Researcher: The target is a cold-shock protein from Streptomycetaceae: MSYDNKAEGQVKWFNSEKGFGFIAQDSEPDKPLPDVFVHYSAIIVEPGKYRELVDGQRVRFLITRGQKGLQAEEVEPLSKPVQGAHHRH

The starting antibody Fv, numbered sequentially along each chain, is: VH: QVQLVQSGAEVKKPGSSVKVSCKASGGSIYSYIVGWVRQAPGQGLEWVGSVIPKYNFTNYARKFQGRVTITADKSSNIAYMELTSLRFEDTAVYYCAREIRTKRPPGHYGLNDGLGVWGQGTTVTVSS VL: QSALTQPPSASGSPGQSVTISCTGTYNDIGKSNSVSWYQQHAGKVPKLMIFEVSKRPSGVPDRFSGSKSGNTASLTVSGLQAEDEADYYCSSNDVDTLDAVFGGGTKLTVL

Co-folded model of the target and the binder:
Amino acid sequence: MSYDNKAEGQVKWFNSEKGFGFIAQDSEPDKPLPDVFVHYSAIIVEPGKYRELVDGQRVRFLITRGQKGLQAEEVEPLSKPVQGAHHRH
Amino acid sequence: QVQLVQSGAEVKKPGSSVKVSCKASGGSIYSYIVGWVRQAPGQGLEWVGSVIPKYNFTNYARKFQGRVTITADKSSNIAYMELTSLRFEDTAVYYCAREIRTKRPPGHYGLNDGLGVWGQGTTVTVSS
Amino acid sequence: QSALTQPPSASGSPGQSVTISCTGTYNDIGKSNSVSWYQQHAGKVPKLMIFEVSKRPSGVPDRFSGSKSGNTASLTVSGLQAEDEADYYCSSNDVDTLDAVFGGGTKLTVL
């Protein structure tokens, strides 16, 4: 059974070569939420763009329960990281 | 060239724990998958788990979940595998191995690049 | 988690070709690009022969080749030599769990 809740968070880390990473969910300071696994195949991208995320990137996503814990689906990048850096050189 | 040297053989009683070390030299383990694979006498290879030290990311085979802890010490370039509540069937040679790494074009993803460098193995014998 | 299925044995004469199969699921072979093959001589540590389905590490002869079709990966050893007699293991990763999984192994005999 999947969770159909929309969630938001920041990419904790994403390894673009291996194609996976984790998202830190937005949470109240006294109600921490677990990190959510993200596979590259779950990332929504425009045609011609790579399925990858940048550390610190804001995202919106659905949470489902995978075999190893919470898993993100339909991951939608919301903005580039606050530092203004691009992930390309 | 990277070399992996493991700690020496262990004889353990059922119910006890073992911690095997795996020291890398000639290269780093920091940004690589370090896997632990065991082989019981006369049996095949069995994946125990892995770590990517950079992310402190661990993944364990379901069979070992709750009994195994894999760690790495970035400063010493050593990975460890600890297995608790030992049973007779845990008797095996335990290998550490590091992924082979090659360059990849953007957009080509790999979850595991194969284990290219192997330690010499550590024999763990569980007997009363 | 299910193991990958390999034949328990295979054989061929010197100079011939042998193909060893490795069958899994859609998640661990069919859509995975992480298939590897390992050679293990008796009493020795495993050696990586093929990674990423078909790539050879430096120092592995080109008579070793890998491929996959559907949920089955294959290792082909052409020009068989006596030193090719060993146990061979396939491995892959499940794309959903990232778990590694090994095949049960194939004893290759050179007749």

Modeller: All the structures and binding effects we discuss are computed predictions, not measurements.

Researcher: Does VH p.Tyr55Phe bring about stronger binding than the starting template?

Modeller: No, predicted binding weakens greatly. VH Tyr55, in CDR-H2, lies against target Trp13 and Asn15 and hydrogen-bonds to the latter. Phenylalanine lacks the hydroxyl, which suggests that this bond matters, though the variant cannot be placed reliably on the target.

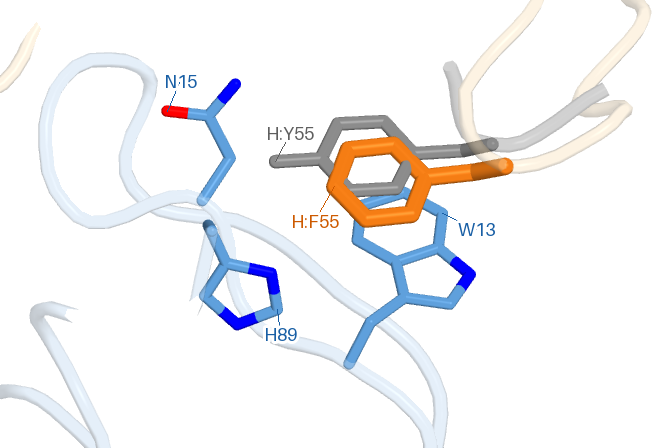
VH p.Tyr55Phe, with the old side chain in gray, the new one in orange, and target Trp13, Asn15 and His89 in blue. These views use one predicted model apiece and draw its polar contacts as dashes; a bond that most other predictions lack is treated as absent in the text.

Researcher: Is VH p.Phe57Val/VL p.Leu98Ile worth synthesizing if my goal is tighter binding?

Modeller: Probably not; predicted binding is about unchanged, so the template stays. Originally, VH Phe57 in CDR-H2 covers target Trp13, Phe20 and Phe22, and VL Leu98 in CDR-L3 meets target Phe20 and Phe37. This design docks differently, with the valine on target Leu62 and the isoleucine against target Ile63, Thr64, Arg65 and Leu70, making a backbone hydrogen bond to Arg65. It therefore says little about what the original site tolerates.

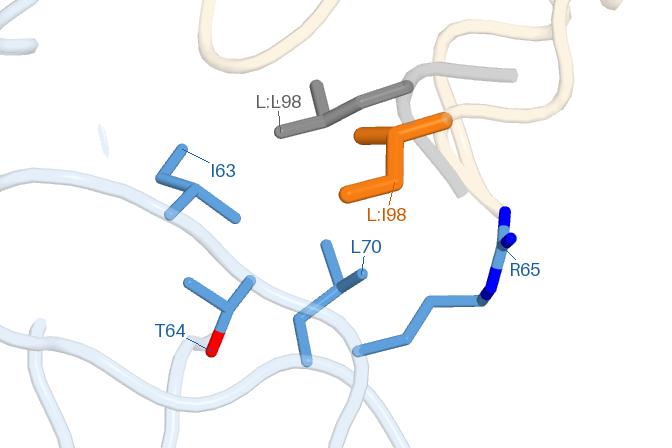
VL p.Leu98Ile beside target Ile63, Thr64, Arg65 and Leu70, with the old binder laid onto the new pose.

Researcher: Is VH p.Thr102Tyr/p.Tyr109Asn expected to keep, gain or lose binding?

Modeller: It is expected to lose binding. In CDR-H3, VH Thr102 grazes target Glu17, while its replacement finds no steady partner. VH Tyr109 rests on target Gly19, Tyr40 and Arg51 and hydrogen-bonds to the Arg51 backbone. Asparagine retains Tyr40 and bonds to the target Ser16 backbone instead, and VH Leu111 gains a backbone bond with target Lys18. Reduced nonpolar packing may contribute, but either replacement could be responsible.

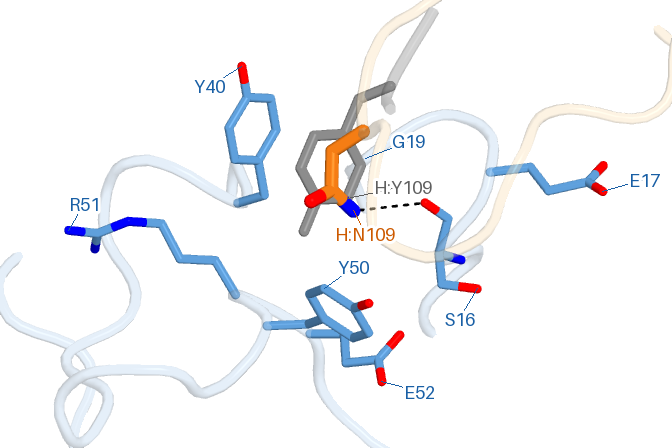
VH p.Tyr109Asn with target residues including Ser16, Gly19, Tyr40 and Arg51.

Researcher: Should I expect VH p.Phe57Tyr to leave binding intact, or change it?

Modeller: Expect it to stay about the same, and the template with it. Both rings sit against target Trp13, Phe20 and Phe22, and the added hydroxyl seems to be tolerated without benefit.

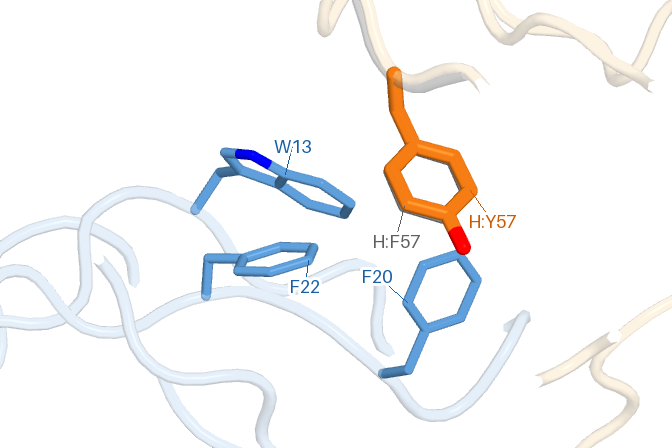
VH p.Phe57Tyr with target Trp13, Phe20 and Phe22.

Researcher: Does binding rise after VH p.Phe57Trp?

Modeller: Yes, it is predicted to rise. Tryptophan meets the same target residues, Trp13, Phe20 and Phe22, but its larger ring system probably covers this aromatic patch more fully. This design becomes the template.

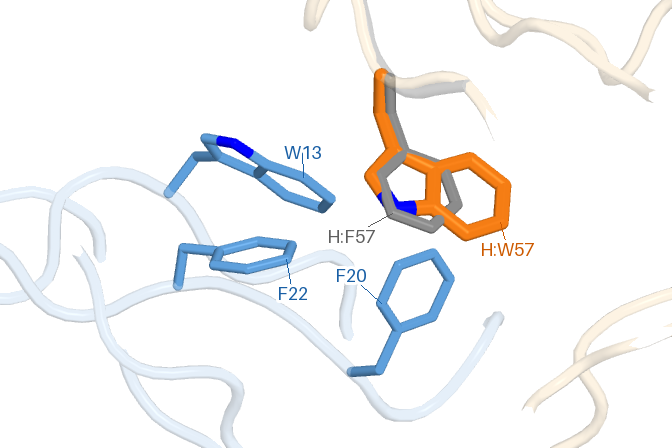
VH p.Phe57Trp with target Trp13, Phe20 and Phe22.

Researcher: Would VH p.Leu111Gln compromise the hold on the target?

Modeller: Yes, the modelled hold weakens. VH Leu111, in CDR-H3, lies against target Phe20. Glutamine gives up that contact and only brushes target Lys18, and the pose shifts. A polar amide is probably a poorer partner for the phenyl ring.

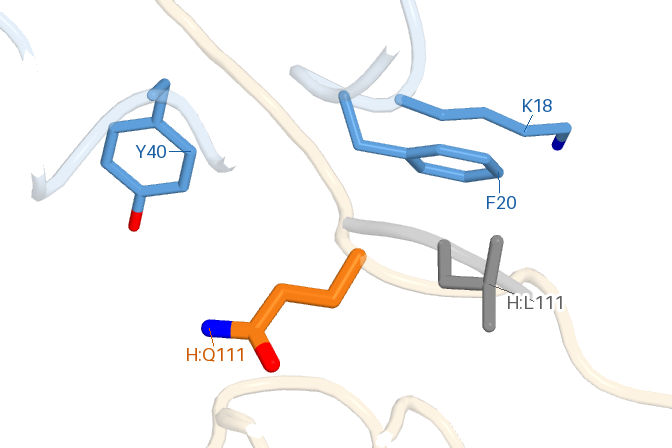
VH p.Leu111Gln with target Lys18, Phe20 and Tyr40.

Researcher: Does VL p.Thr97Gly give stronger binding than the template?

Modeller: No, computed binding weakens. VL Thr97, in CDR-L3, nestles against target Gln67 and Lys68, which glycine hardly reaches. Removing the side chain probably costs packing and may also loosen the loop.

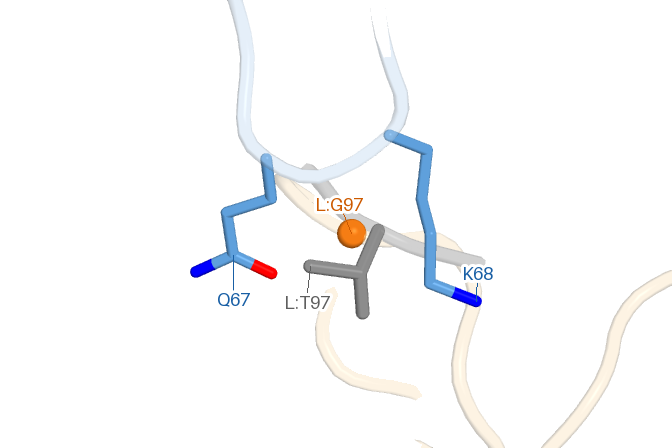
VL p.Thr97Gly with target Gln67 and Lys68.

Researcher: For tighter binding, is VH p.Tyr55Trp/p.Leu111Gln worth making?

Modeller: No, it is predicted to bind worse. Tryptophan stays against target Trp13 and Asn15 without the hydrogen bond, while glutamine trades target Phe20 for a hydrogen bond to target His39. VH Arg101 gains packing and a salt bridge with target Glu17, and VH Tyr109 reaches target Ser16. However, VH Ile52 leaves target Lys18, and VH Gly110 loses its backbone bond with target Glu17. The glutamine is unfavorable alone, so the tryptophan's share is unclear.

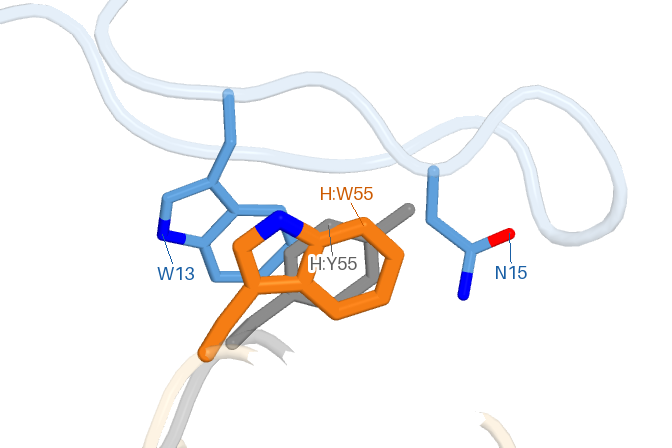
VH p.Tyr55Trp with target Trp13 and Asn15.

Researcher: Should VH p.Tyr109Pro/p.Leu111Val keep, gain or lose binding?

Modeller: It is expected to gain binding. Proline keeps the packing against target Gly19 and Tyr40 while giving up the contacts with target Arg51, and valine still meets target Phe20. Proline may stiffen CDR-H3 while valine preserves the nonpolar contact, but their contributions cannot be separated. Both join VH Trp57 in the template.

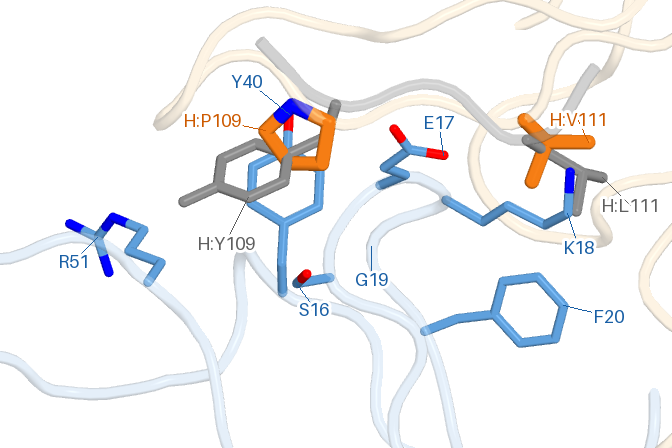
VH p.Tyr109Pro/p.Leu111Val with target residues including Gly19, Phe20, Tyr40 and Arg51.

Researcher: Should VH p.Tyr30Phe/p.Gly107His leave binding intact, or change it?

Modeller: The prediction is a change for the worse. VH position 30, in CDR-H1, has no stable target contact with either ring. In CDR-H3, VH Gly107 skims target Tyr50, whereas histidine makes no lasting contact. These contacts do little to explain the loss, though the loop may need glycine's backbone freedom.

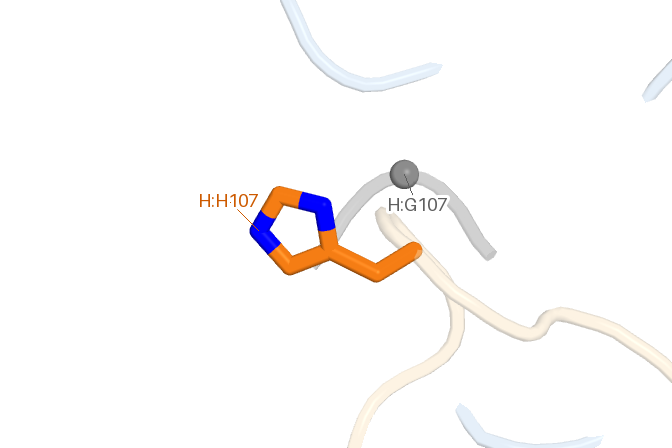
VH p.Gly107His, with the old binder laid onto the new pose and no target residue near enough to draw.

Researcher: Tell me whether binding rises after VH p.Ile33Thr/VL p.Asp99Tyr.

Modeller: No, predicted binding falls. VH Ile33, in CDR-H1, leans on target Lys18, and threonine hydrogen-bonds to it instead. VL Asp99, in CDR-L3, forms a salt bridge with target Lys68, where tyrosine offers only packing. A backbone bond to that lysine also passes from VH Tyr60 to VL Thr97. The lost charge pair is a plausible cause, but neither replacement appears alone.

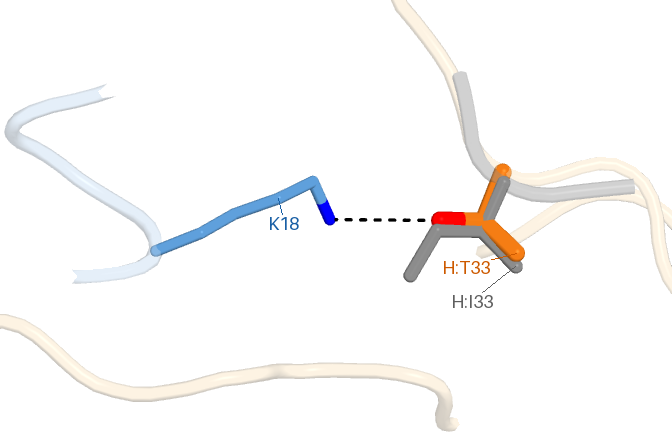
VH p.Ile33Thr with target Lys18.

Researcher: Would VH p.Tyr55Asn/p.Glu99Ala compromise the binder's hold?

Modeller: Yes, severely, according to the prediction. The design removes both the ring that meets target Trp13 and Asn15 and the CDR-H3 carboxylate that pairs with target Lys18. Either loss could matter, and no dependable pose emerges to show new contacts.

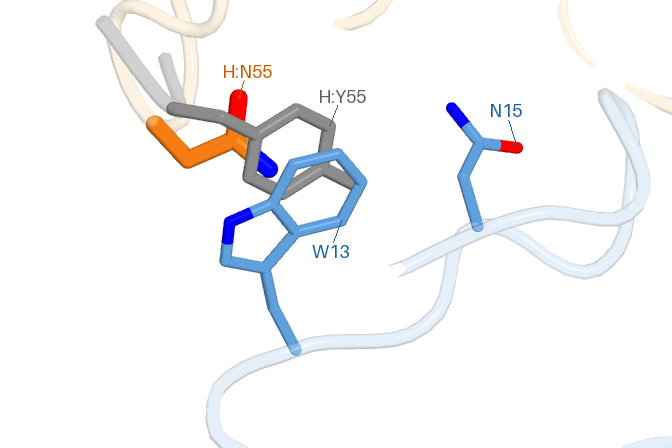
VH p.Tyr55Asn with target Trp13 and Asn15.

Researcher: Does VH p.Tyr55Trp/VL p.Asp96Asn bind more strongly than the template?

Modeller: No, modelled binding weakens. Tryptophan again covers target Trp13 and Asn15 without tyrosine's hydrogen bond. VL Asp96, in CDR-L3, has only glancing contact with target Phe37 and Gln67, and asparagine with Phe37 alone. The missing bond is a reasonable suspect, although the lost charge could contribute.

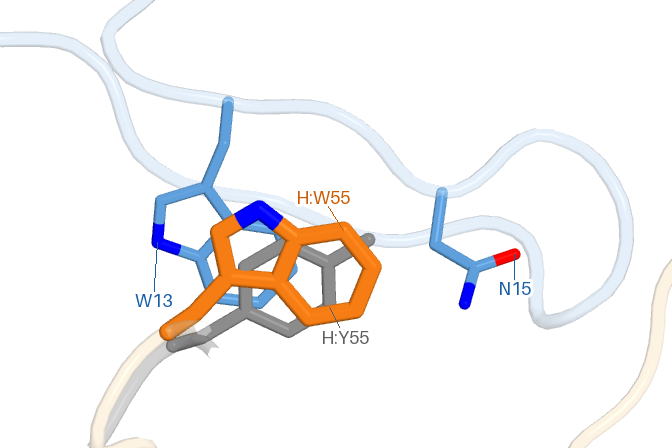
VH p.Tyr55Trp beside target Trp13 and Asn15.

Researcher: Is VH p.Ile33Met/p.Trp57Tyr worth synthesizing for a tighter grip?

Modeller: No, it is predicted to bind far worse. Methionine hardly reaches target Lys18, and tyrosine offers target Trp13, Phe20 and Phe22 a smaller ring. CDR-H3 contacts change too: VH Pro109 leaves target Gly19, and VH Val111 leaves target Phe20. VH Gly110 switches its backbone bond from target Glu17 to Lys18, which also gains one from VH Asn112. The new bonds apparently fail to offset the packing lost with this pair.

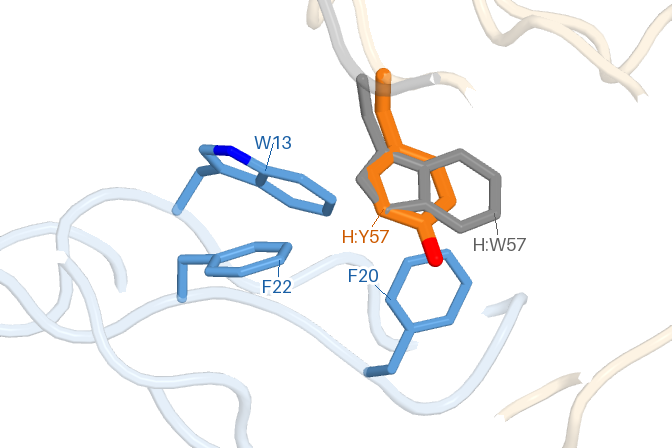
VH p.Trp57Tyr with target Trp13, Phe20 and Phe22.

Researcher: Is VH p.Pro106Tyr expected to keep, gain or lose binding?

Modeller: A loss is expected. Both residues at this CDR-H3 position rest against target Tyr50, so the contacts do not explain it. Proline may help hold the loop's shape.

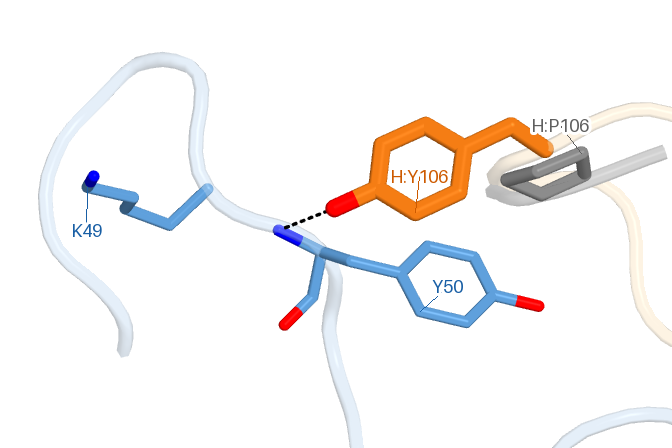
VH p.Pro106Tyr with target Lys49 and Tyr50.

Researcher: Should I expect VH p.Ile52Met/p.Asn59Ser to leave binding intact, or change it?

Modeller: Expect a change for the worse. In CDR-H2, methionine keeps isoleucine's contact with target Lys18 and adds target Trp13, while serine, like asparagine, hydrogen-bonds to target Lys68. VH Arg104 also gains a backbone bond to target Glu17. The contacts offer no clear reason for the decline.

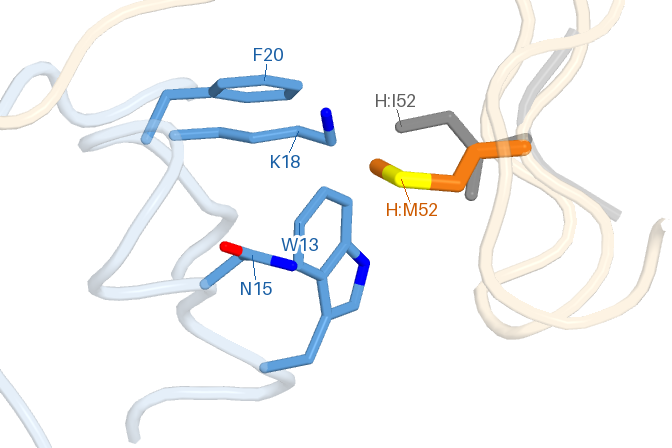
VH p.Ile52Met with target Trp13, Asn15, Lys18 and Phe20.

Researcher: Which design is best overall?

Modeller: VH p.Phe57Trp/p.Tyr109Pro/p.Leu111Val, with VL unchanged. It is predicted to bind better than the start, with moderate confidence in its interface. Its sequence is: VH: QVQLVQSGAEVKKPGSSVKVSCKASGGSIYSYIVGWVRQAPGQGLEWVGSVIPKYNWTNYARKFQGRVTITADKSSNIAYMELTSLRFEDTAVYYCAREIRTKRPPGHPGVNDGLGVWGQGTTVTVSS VL: QSALTQPPSASGSPGQSVTISCTGTYNDIGKSNSVSWYQQHAGKVPKLMIFEVSKRPSGVPDRFSGSKSGNTASLTVSGLQAEDEADYYCSSNDVDTLDAVFGGGTKLTVL

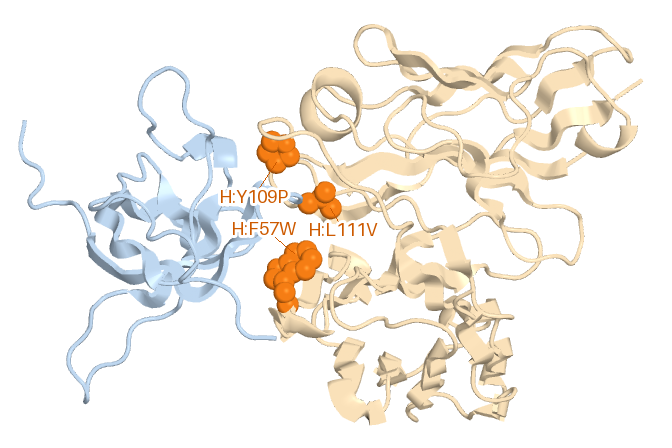
The final complex, with the target in pale blue, the binder in pale orange and the side chains that differ from the start as orange spheres.

Researcher: What does this target want from a binder?

Modeller: The predictions favor nonpolar cover for its exposed aromatic residues. That means tryptophan at VH 57 over target Trp13, Phe20 and Phe22, and an aliphatic side chain at VH 111 against target Phe20, with VL Leu98 extending the cover to target Phe37. At VH 55 they favor tyrosine, which supplies both a ring and a hydrogen bond to target Asn15. In CDR-H3 they favor keeping VH Pro106 and pairing VH Pro109 with Val111.

The best design also gives the target's interface lysines both acidic and packing partners: VH Glu99, Ile33 and Ile52 for Lys18, and VL Asp99 and Thr97 for Lys68. Apart from VL Thr97, the evidence for these comes from paired replacements.

The predictions argue against replacing VH Tyr55, putting glutamine at VH 111 or glycine at VL 97, and, less certainly, removing either acidic partner. Extra hydrogen bonds or contacts are not in themselves a sign of tighter predicted binding.